# A nanobody against a phage GroES, one step at a time

The target is the GroS co-chaperonin GroES (HSP10) from an uncultured Caudovirales phage, and the binder is a nanobody. Residues are numbered sequentially along each chain as shown.

Target sequence: MSEVTPIRKQILVAQIARQTVSSGGIIIEGARSVANNETARVLAIGSEVTDVQVGDEVLLDWAKGSPVTIDGQQRIIIKEEFIIAVIDRD

Starting nanobody sequence: EVQLVESGGGLVQPGGSLRLSCTASGMTSRIKLMGWYRQAPGNQRELAATISNRGNTRYADSVKGRFTISRDKNTVYLQMNSLKPEDTAVYYCHLKKLISPDYLASYWGQGTQVTVSS

Predicted structure:
Amino acid sequence: MSEVTPIRKQILVAQIARQTVSSGGIIIEGARSVANNETARVLAIGSEVTDVQVGDEVLLDWAKGSPVTIDGQQRIIIKEEFIIAVIDRD
Amino acid sequence: EVQLVESGGGLVQPGGSLRLSCTASGMTSRIKLMGWYRQAPGNQRELAATISNRGNTRYADSVKGRFTISRDKNTVYLQMNSLKPEDTAVYYCHLKKLISPDYLASYWGQGTQVTVSS
Repeated sequence: MSEVTPIRKQILVAQIARQTVSSGGIIIEGARSVANNETARVLAIGSEVTDVQVGDEVLLDWAKGSPVTIDGQQRIIIKEEFIIAVIDRD
Repeated sequence: EVQLVESGGGLVQPGGSLRLSCTASGMTSRIKLMGWYRQAPGNQRELAATISNRGNTRYADSVKGRFTISRDKNTVYLQMNSLKPEDTAVYYCHLKKLISPDYLASYWGQGTQVTVSS
């Protein structure tokens, strides 16, 4: 099993698949459509990253991410500057 | 299974120092984050400090400048200087470990009491 460690200000994330629930209770599991409602989990950070930590859930500009495949799984590497926000969920 | 063993708590006078340590043992592969949370009587458990496997640190505002987190392999340390009565709490070692391609699991120690009183 391979382990990837981002360098400098790079961040490794995994996209979070979420069920989308409308006000009418309709669930759209696993679908990706318009990007700005999808979030990611920070799995690893480069040594120069200062604004996020491992384990954070984040919003990011998906157009700026570089897709990579690690052990058959697609992940995203993205520069810290393209992380938009850290999400607090209770 | 991973286990966490804390040590270093105790009673000190205000202005004193303590150094906490915590060693992770067992299934310690893919530990991405280690740190310390604390819980005072009547309060919720709160973050004190974290350190990533790359050395990136985060501190609660209430301890910044007084506490220093460091890590050597699977052992994390918290150097607590200039201790105040408000720092009195049970301090819990915490880690996050990657257990599947996209899931970080949390593991907790049993806690060590730190008491700051004159």

The structures and binding effects described here were all inferred by computation; none was observed in an experiment.

Step 1. The first mutation was R54K, in the nanobody's CDR2, made on the starting design, which was the first incumbent. With K54, binding to the target was predicted to decrease greatly relative to the incumbent. In the starting model, R54 lay against the target's T5. With lysine there, the model found no placement it could trust, so no new contact can be described. Both side chains are long and positively charged, so a change of charge cannot be the reason, and the one old contact does not explain so large a drop. The mutation was dropped, and the starting design remained the incumbent.

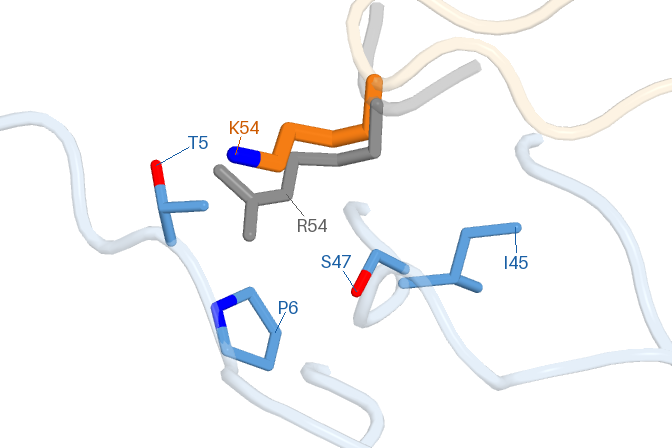
Close-up of R54K with the target's T5, P6, I45 and S47; the old side chain is gray, the new one orange and the target's residues blue. Here and below, any dashes link polar atoms that lie close in one sampled model; the text goes by what most predictions agree on, which may be fewer bonds.

Step 2. The next mutation, S52T, was also in CDR2. The variant was annotated, by prediction, as affinity-enhancing. S52 had made only light contact with the target's I45, Q53 and V54, and T52 made similarly light contact with Q53 and V54. The larger changes were elsewhere in the binder. N53 gained a hydrogen bond to the target's E3, while R58 gained one from its side chain to the backbone of V49, along with packing on T50. In exchange, K32 lost a salt bridge with E3, L33 lost its packing on V54, and N56 lost its packing on I45. With gains and losses this mixed, the contacts do not clearly explain the improvement. S52T was carried forward, and the design containing it became the incumbent.

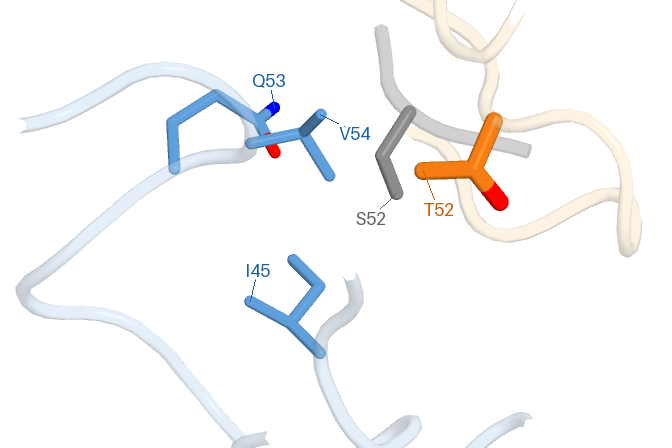
Close-up of S52T with the target's I45, Q53 and V54.

Step 3. R58K changed a residue near the end of CDR2. With K58, the modelled complex seemed more loosely bound than the incumbent. The R58 side chain had formed hydrogen bonds to the backbone of the target's V49 and V52 and had packed on T50 and Q53. K58 still reached the backbone, now at V49 and T50, but it packed only on Q53. N56 gained a hydrogen bond to the backbone of G46, which did not make up the difference. Lysine keeps the positive charge but has a smaller polar end than arginine, and this may be why it covered less of the loop. R58 was kept, and the incumbent did not change.

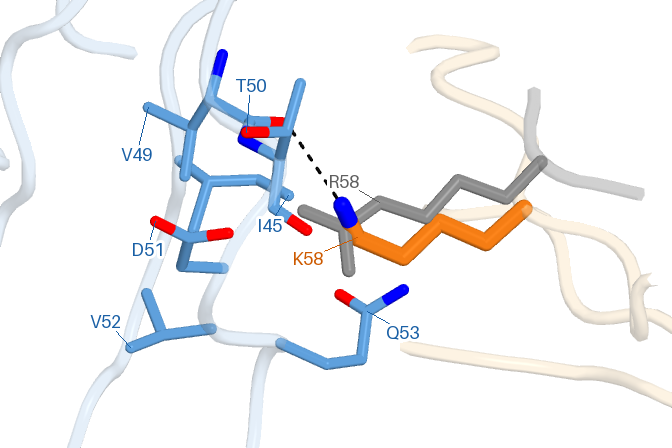
Close-up of R58K with the target's I45, V49, T50, D51, V52 and Q53.

Step 4. Four mutations were made together: T50K and T52F in CDR2, and K96D and L98F in CDR3. Binding of this variant was expected to decrease greatly relative to the incumbent. All four original residues had made only light contact: T50 with the target's Q53, T52 with Q53 and V54, K96 with V54 and G55, and L98 with L43. None of the replacements could be placed reliably. The set altered charge at two positions and bulk at others, and nothing in this step separates one effect from another, so no single mutation can be blamed. All four were dropped.

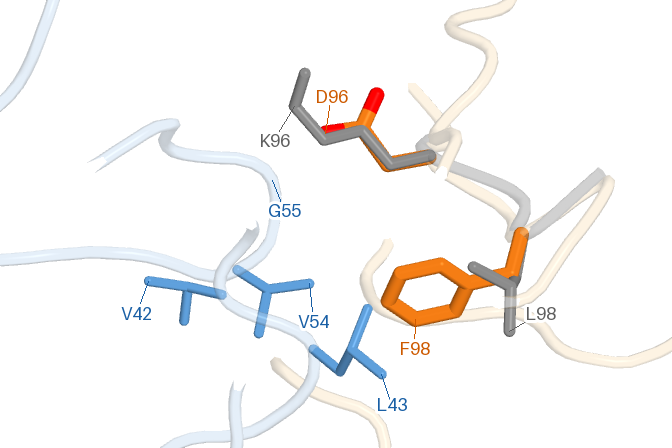
Close-up of L98F and K96D, with the variant laid onto the earlier design's pose, beside the target's V42, L43, V54 and G55.

Step 5. N56V returned to CDR2. The variant was annotated as affinity-enhancing, again by prediction. N56 had touched the target's I45, G46 and S47 only lightly, whereas V56 packed firmly on I45 and S47. Two contacts also appeared elsewhere in the binder: a salt bridge from K32 to E3 and a hydrogen bond from R54 to T5. A likely reason for the gain is that valine, being nonpolar, suits the nonpolar side chain of I45 better than asparagine does. N56V was carried forward, giving a new incumbent with T52 and V56.

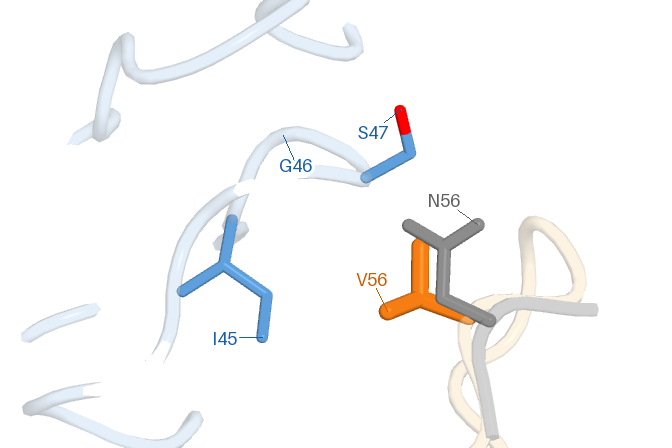
Close-up of N56V with the target's I45, G46 and S47.

Step 6. Another group of four followed: L33G in CDR1, T50Y in CDR2, and Y103K and L104D in CDR3. With all four in place, the complex seemed more loosely bound in the model. In the incumbent, L33 packed on the target's Q53 and V54, T50 formed a hydrogen bond to Q53, Y103 lightly touched R41, and L104 packed on R41. None of the four new residues held a steady contact. The nanobody also settled in a different pose, so the old and new contacts cannot be matched one to one, and the loss belongs to the group as a whole. The incumbent stayed in place.

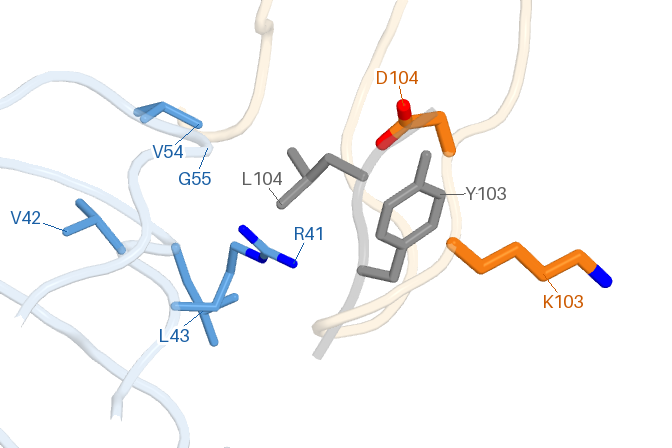
Close-up of L104D and Y103K with the target's R41, V42, L43, V54 and G55.

Step 7. V56A shortened the side chain introduced in step 5. Relative to the incumbent, binding was predicted to decrease. V56 had packed on the target's I45 and S47, but A56 held no steady contact with the target. R58 gained packing on Q53, which was not enough to compensate. Both valine and alanine are nonpolar, so the difference probably lies in size: alanine seems too small to fill the space beside I45. V56 was retained.

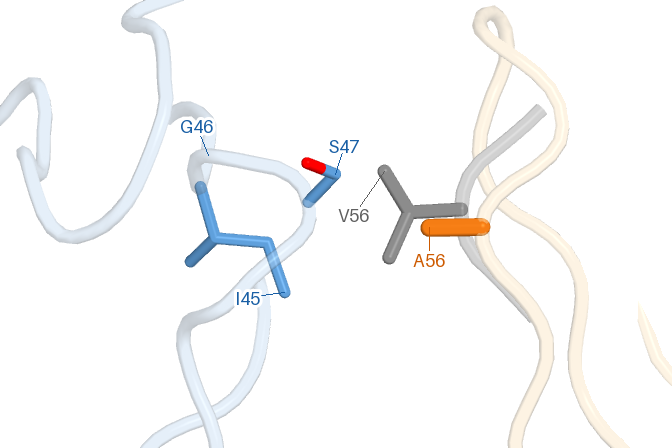
Close-up of V56A with the target's I45, G46 and S47.

Step 8. T52E changed the CDR2 residue introduced in step 2. This variant was annotated as strongly affinity-lowering in the predictions. In the incumbent, T52 packed on the target's I45. Once it was replaced by glutamate, the model offered no dependable arrangement. A negatively charged side chain is a poor match for nonpolar I45, which may account for the loss. T52 stayed in the incumbent.

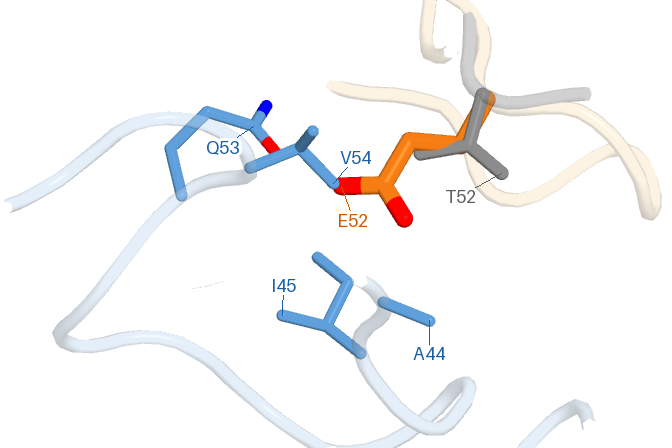
Close-up of T52E, with the variant laid onto the earlier design's pose, beside the target's A44, I45, Q53 and V54.

Step 9. N53Y placed an aromatic residue in CDR2. The modelled complex seemed more loosely bound with it than without it. N53 had formed a hydrogen bond to the target's E3, whereas Y53 packed against E3 without that bond. Contact was therefore kept, but its character changed. Tyrosine is much larger than asparagine, and its bulk may be hard to accommodate here. The incumbent kept N53.

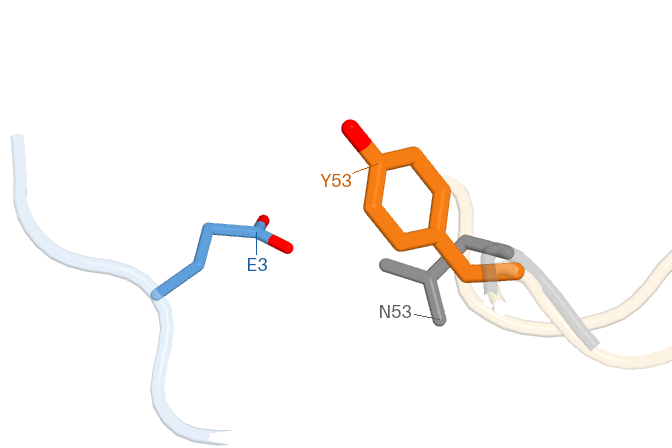
Close-up of N53Y with the target's E3.

Step 10. This step combined L33G in CDR1, R54K and G55F in CDR2, and K96V in CDR3. Binding of the combined variant was expected to fall far below that of the incumbent. L33 had packed on the target's Q53 and V54, and R54 had both packed on T5 and formed a hydrogen bond to it. K96 had lightly touched the target's V54 and G55, while the binder's own G55 had made no steady contact. The model could not place any of the four replacements with confidence. The mutations were not separated, so their individual shares of the loss are unknown. None was carried forward.

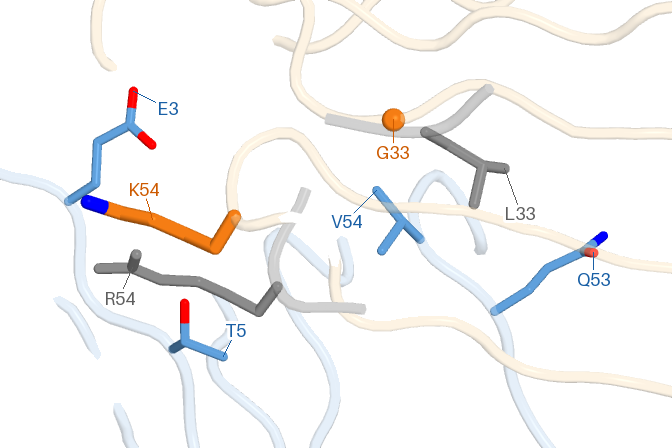
Close-up of R54K and L33G with the target's E3, T5, Q53 and V54.

Step 11. K32N altered CDR1. The variant was annotated as affinity-lowering by prediction. K32 had formed a salt bridge with the target's E3, and N32 made no steady contact at all. The binder's R30 took over, packing on E3 and forming a salt bridge of its own, so E3 did not lose its charged partner. What the model lost was any contribution from position 32 itself, and that is the more likely source of the drop. K32 remained in the incumbent.

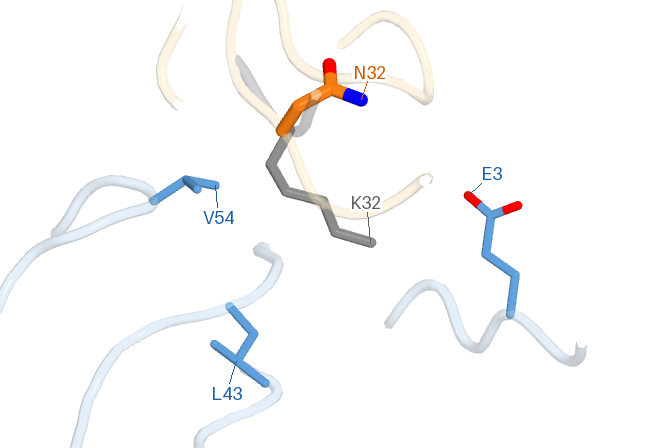
Close-up of K32N with the target's E3, L43 and V54.

Step 12. K32L tried a different residue at the same CDR1 position. This time the modelled complex seemed more tightly bound than the incumbent. The salt bridge between K32 and the target's E3 disappeared, as it had in step 11, but L32 packed on the target's L43. In CDR3, L104 also gained packing on the target's G55. The pairing of two nonpolar side chains, L32 and L43, plausibly outweighed the lost salt bridge. K32L was carried forward, joining T52 and V56 in the new incumbent.

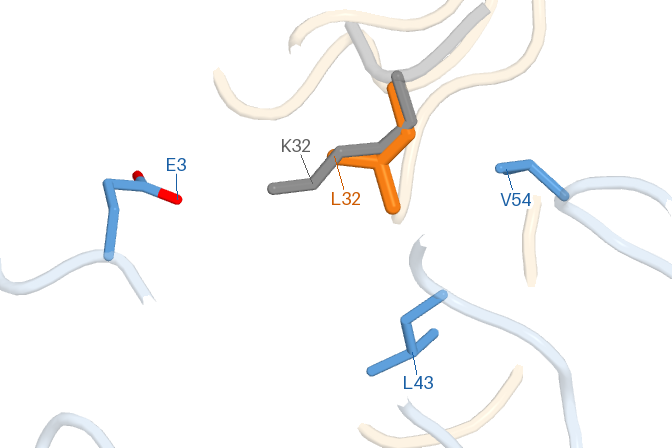
Close-up of K32L with the target's E3, L43 and V54.

Step 13. Four mutations were combined: N53D and R54K in CDR2, and P101R and Y103R in CDR3. Relative to the incumbent, binding of this variant was predicted to increase. Position 53 made no steady contact before or after. R54 had formed a salt bridge with the target's E3, hydrogen bonds to T5 and to the backbone of V4, and packing on T5. K54 kept the salt bridge and the packing on T5, lost the hydrogen bonds, and added packing on A44. P101 had packed on Q73, with a hydrogen bond from its backbone to R75. R101 instead used its side chain to bond to the backbone of Q15, although it sat near the like-charged R75. Y103 had lightly touched R41, R103 touched nothing steadily, and L104 lost its packing on G55. These exchanges do not show which mutation helped. R54K had done badly alone in step 1, but in a different incumbent. All four were carried forward together.

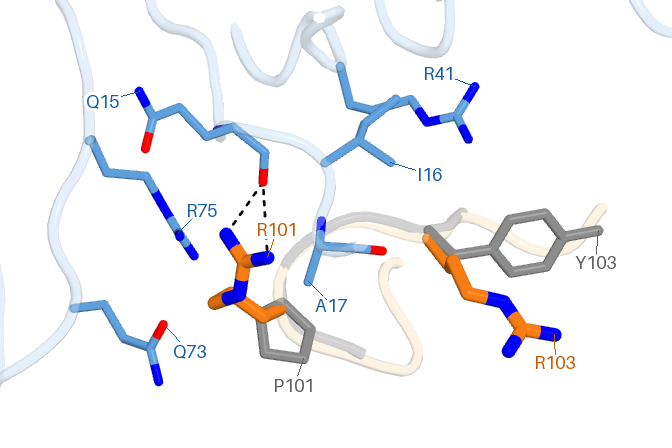
Close-up of P101R and Y103R with the target's Q15, I16, A17, R41, Q73 and R75.

Step 14. The next group was L33Y in CDR1, V56Y in CDR2, and L98K and R101Q in CDR3. The variant was annotated as strongly affinity-lowering, as a prediction. L33 had packed on the target's Q53 and V54, and V56 on I45 and S47. L98 had lightly touched L43 and R75, while R101 had bonded to the backbone of Q15. No reliable position emerged for any of the new side chains. Two were larger aromatic residues, and one brought a new positive charge, but the step does not reveal which mattered. The incumbent was unchanged.

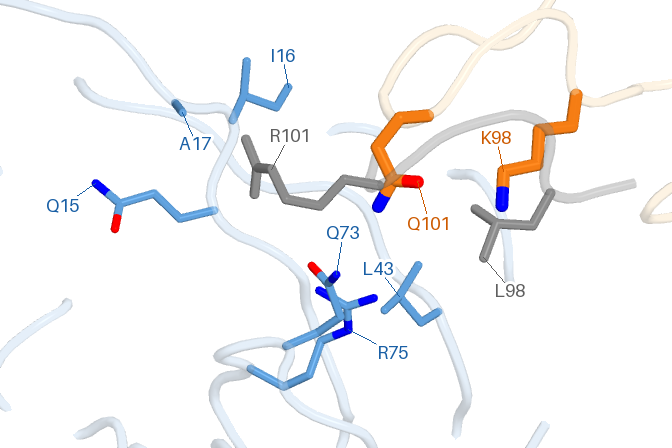
Close-up of R101Q and L98K with the target's Q15, I16, A17, L43, Q73 and R75.

Step 15. L98K was then made alone. With this one mutation, the modelled complex seemed far more loosely bound than the incumbent. L98 had only brushed against the target's L43 and R75, and the model gave K98 no trustworthy placement. A positive charge is unlikely to be welcome beside nonpolar L43 and positively charged R75. In the predictions, then, this mutation was damaging without the other three from step 14, whose own effects remained unresolved. L98 was kept.

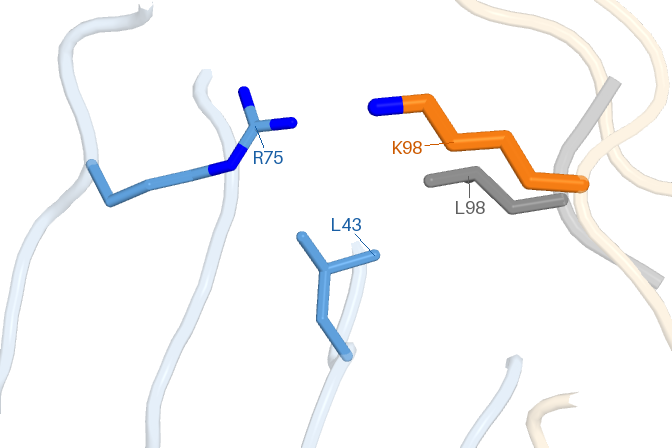
Close-up of L98K, with the variant laid onto the earlier design's pose, beside the target's L43 and R75.

Step 16. L104R changed another leucine in CDR3. Binding was expected to decrease greatly relative to the incumbent. L104 had packed on the target's R41, and no confident arrangement was found for R104. The mutation replaced a nonpolar side chain with a charged one, next to a target residue of the same charge, which probably disfavors the complex. L104 stayed.

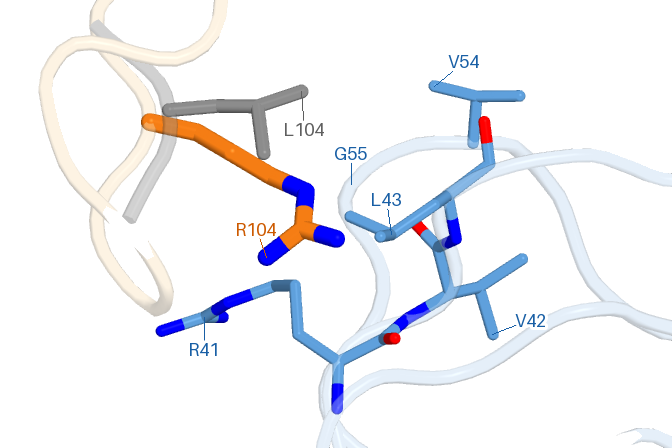
Close-up of L104R, with the variant laid onto the earlier design's pose, beside the target's R41, V42, L43, V54 and G55.

Step 17. K54D reversed the charge at CDR2 position 54. The variant was annotated, by prediction, as strongly affinity-lowering. K54 had formed a salt bridge with the target's E3 and packed on T5 and A44. With D54, the model could no longer settle on an interface. Aspartate and E3 are both negatively charged, so repulsion in place of attraction is a reasonable explanation. K54 was retained.

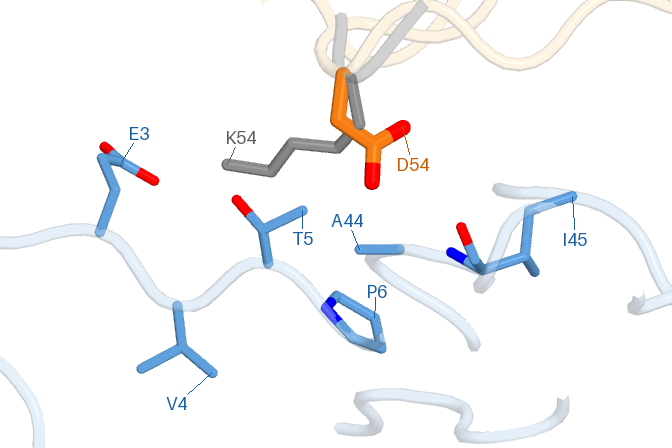
Close-up of K54D, with the variant laid onto the earlier design's pose, beside the target's E3, V4, T5, P6, A44 and I45.

Step 18. L104N tested an uncharged polar residue in CDR3. The modelled complex seemed far more loosely bound than the incumbent. L104 had packed on the target's R41, and N104 could not be placed with confidence. Asparagine carries no charge, so the like-charge argument from step 16 cannot cover both results. What the two mutations share is the loss of a nonpolar side chain, which seems the better explanation. L104 remained.

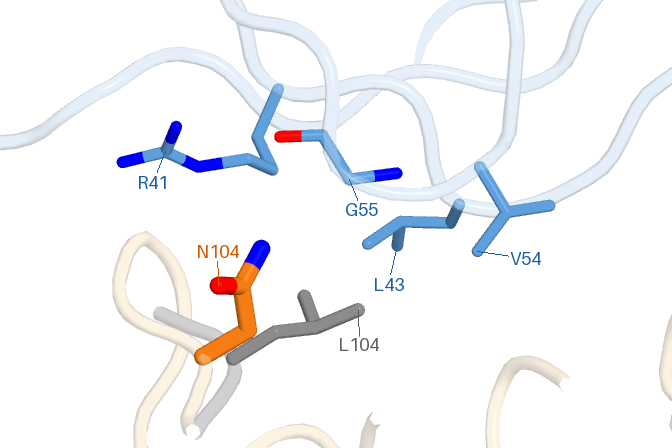
Close-up of L104N, with the variant laid onto the earlier design's pose, beside the target's R41, L43, V54 and G55.

Step 19. The last group was V56I and R58Q in CDR2, with R101Y and D102P in CDR3. Binding of this variant was predicted to decrease greatly relative to the incumbent. V56 had packed on the target's I45 and S47. R58 had packed on T50, with side-chain hydrogen bonds to the backbone of V49 and V52, and R101 had bonded to the backbone of Q15. D102 had packed on I16, used its side chain to bond to the backbone of A17, and used its own backbone to bond to R41. No dependable contacts replaced these. Several anchors were altered at once, so the loss cannot be assigned to one of them. The incumbent was left as it stood.

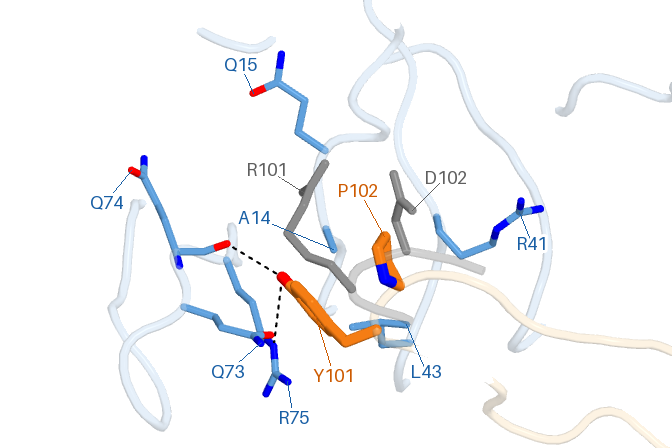
Close-up of R101Y and D102P with the target's A14, Q15, R41, L43, Q73, Q74 and R75.

The overall best was therefore the design from step 13, which carries K32L, S52T, N53D, R54K, N56V, P101R and Y103R. It was predicted to bind far better than the starting design, with a confidently modelled interface.

Final nanobody sequence: EVQLVESGGGLVQPGGSLRLSCTASGMTSRILLMGWYRQAPGNQRELAATITDKGVTRYADSVKGRFTISRDKNTVYLQMNSLKPEDTAVYYCHLKKLISRDRLASYWGQGTQVTVSS

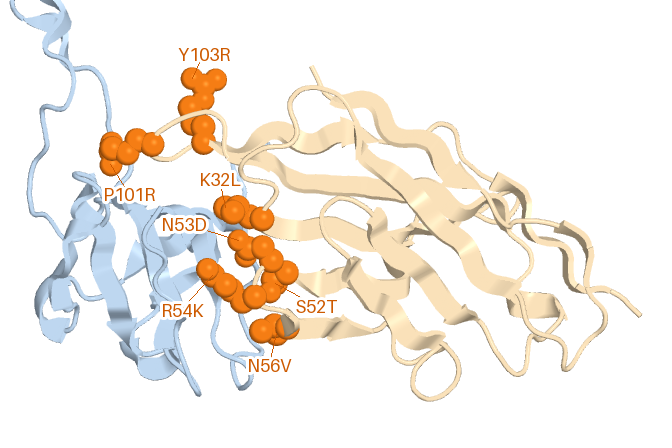
The whole final complex, with the target in pale blue, the binder in pale orange, and the side chains that differ from the start shown as orange spheres.

What this target wants from a binder, as far as the predictions go, is a set of nonpolar contacts framed by a few well-placed polar ones. The nonpolar contacts center on the target's L43, I45 and V54. At binder position 32, leucine was favored over lysine and asparagine. At 56, valine was favored over asparagine and alanine, which suggests a nonpolar side chain of at least moderate size; tyrosine and isoleucine were tried there only within groups that failed. Position 52 favored threonine over serine and tolerated glutamate poorly. Leucine is the safe choice at 98 and 104, since L98K, L104R and L104N each brought a large predicted loss alone. L33 also packs on Q53 and V54, but it was changed only in groups, so its importance is likely rather than shown.

Among the polar contacts, position 54 should carry a positive charge to meet the target's E3. Aspartate was strongly disfavored, while the choice between arginine and lysine seems to depend on the surrounding sequence. At 58, arginine was favored over lysine for holding the loop around V49 to V52. T50, R101 and D102 also make polar contacts in the final model, with Q53, Q15, and A17 and R41 respectively, but no mutation there was tested alone.

The predictions advise against polar or charged replacements at the leucines, a negative charge facing E3, and a side chain too small to reach I45. Extra positive charge near R41 or R75 also calls for caution, although R101 was accepted close to R75 as part of a successful group.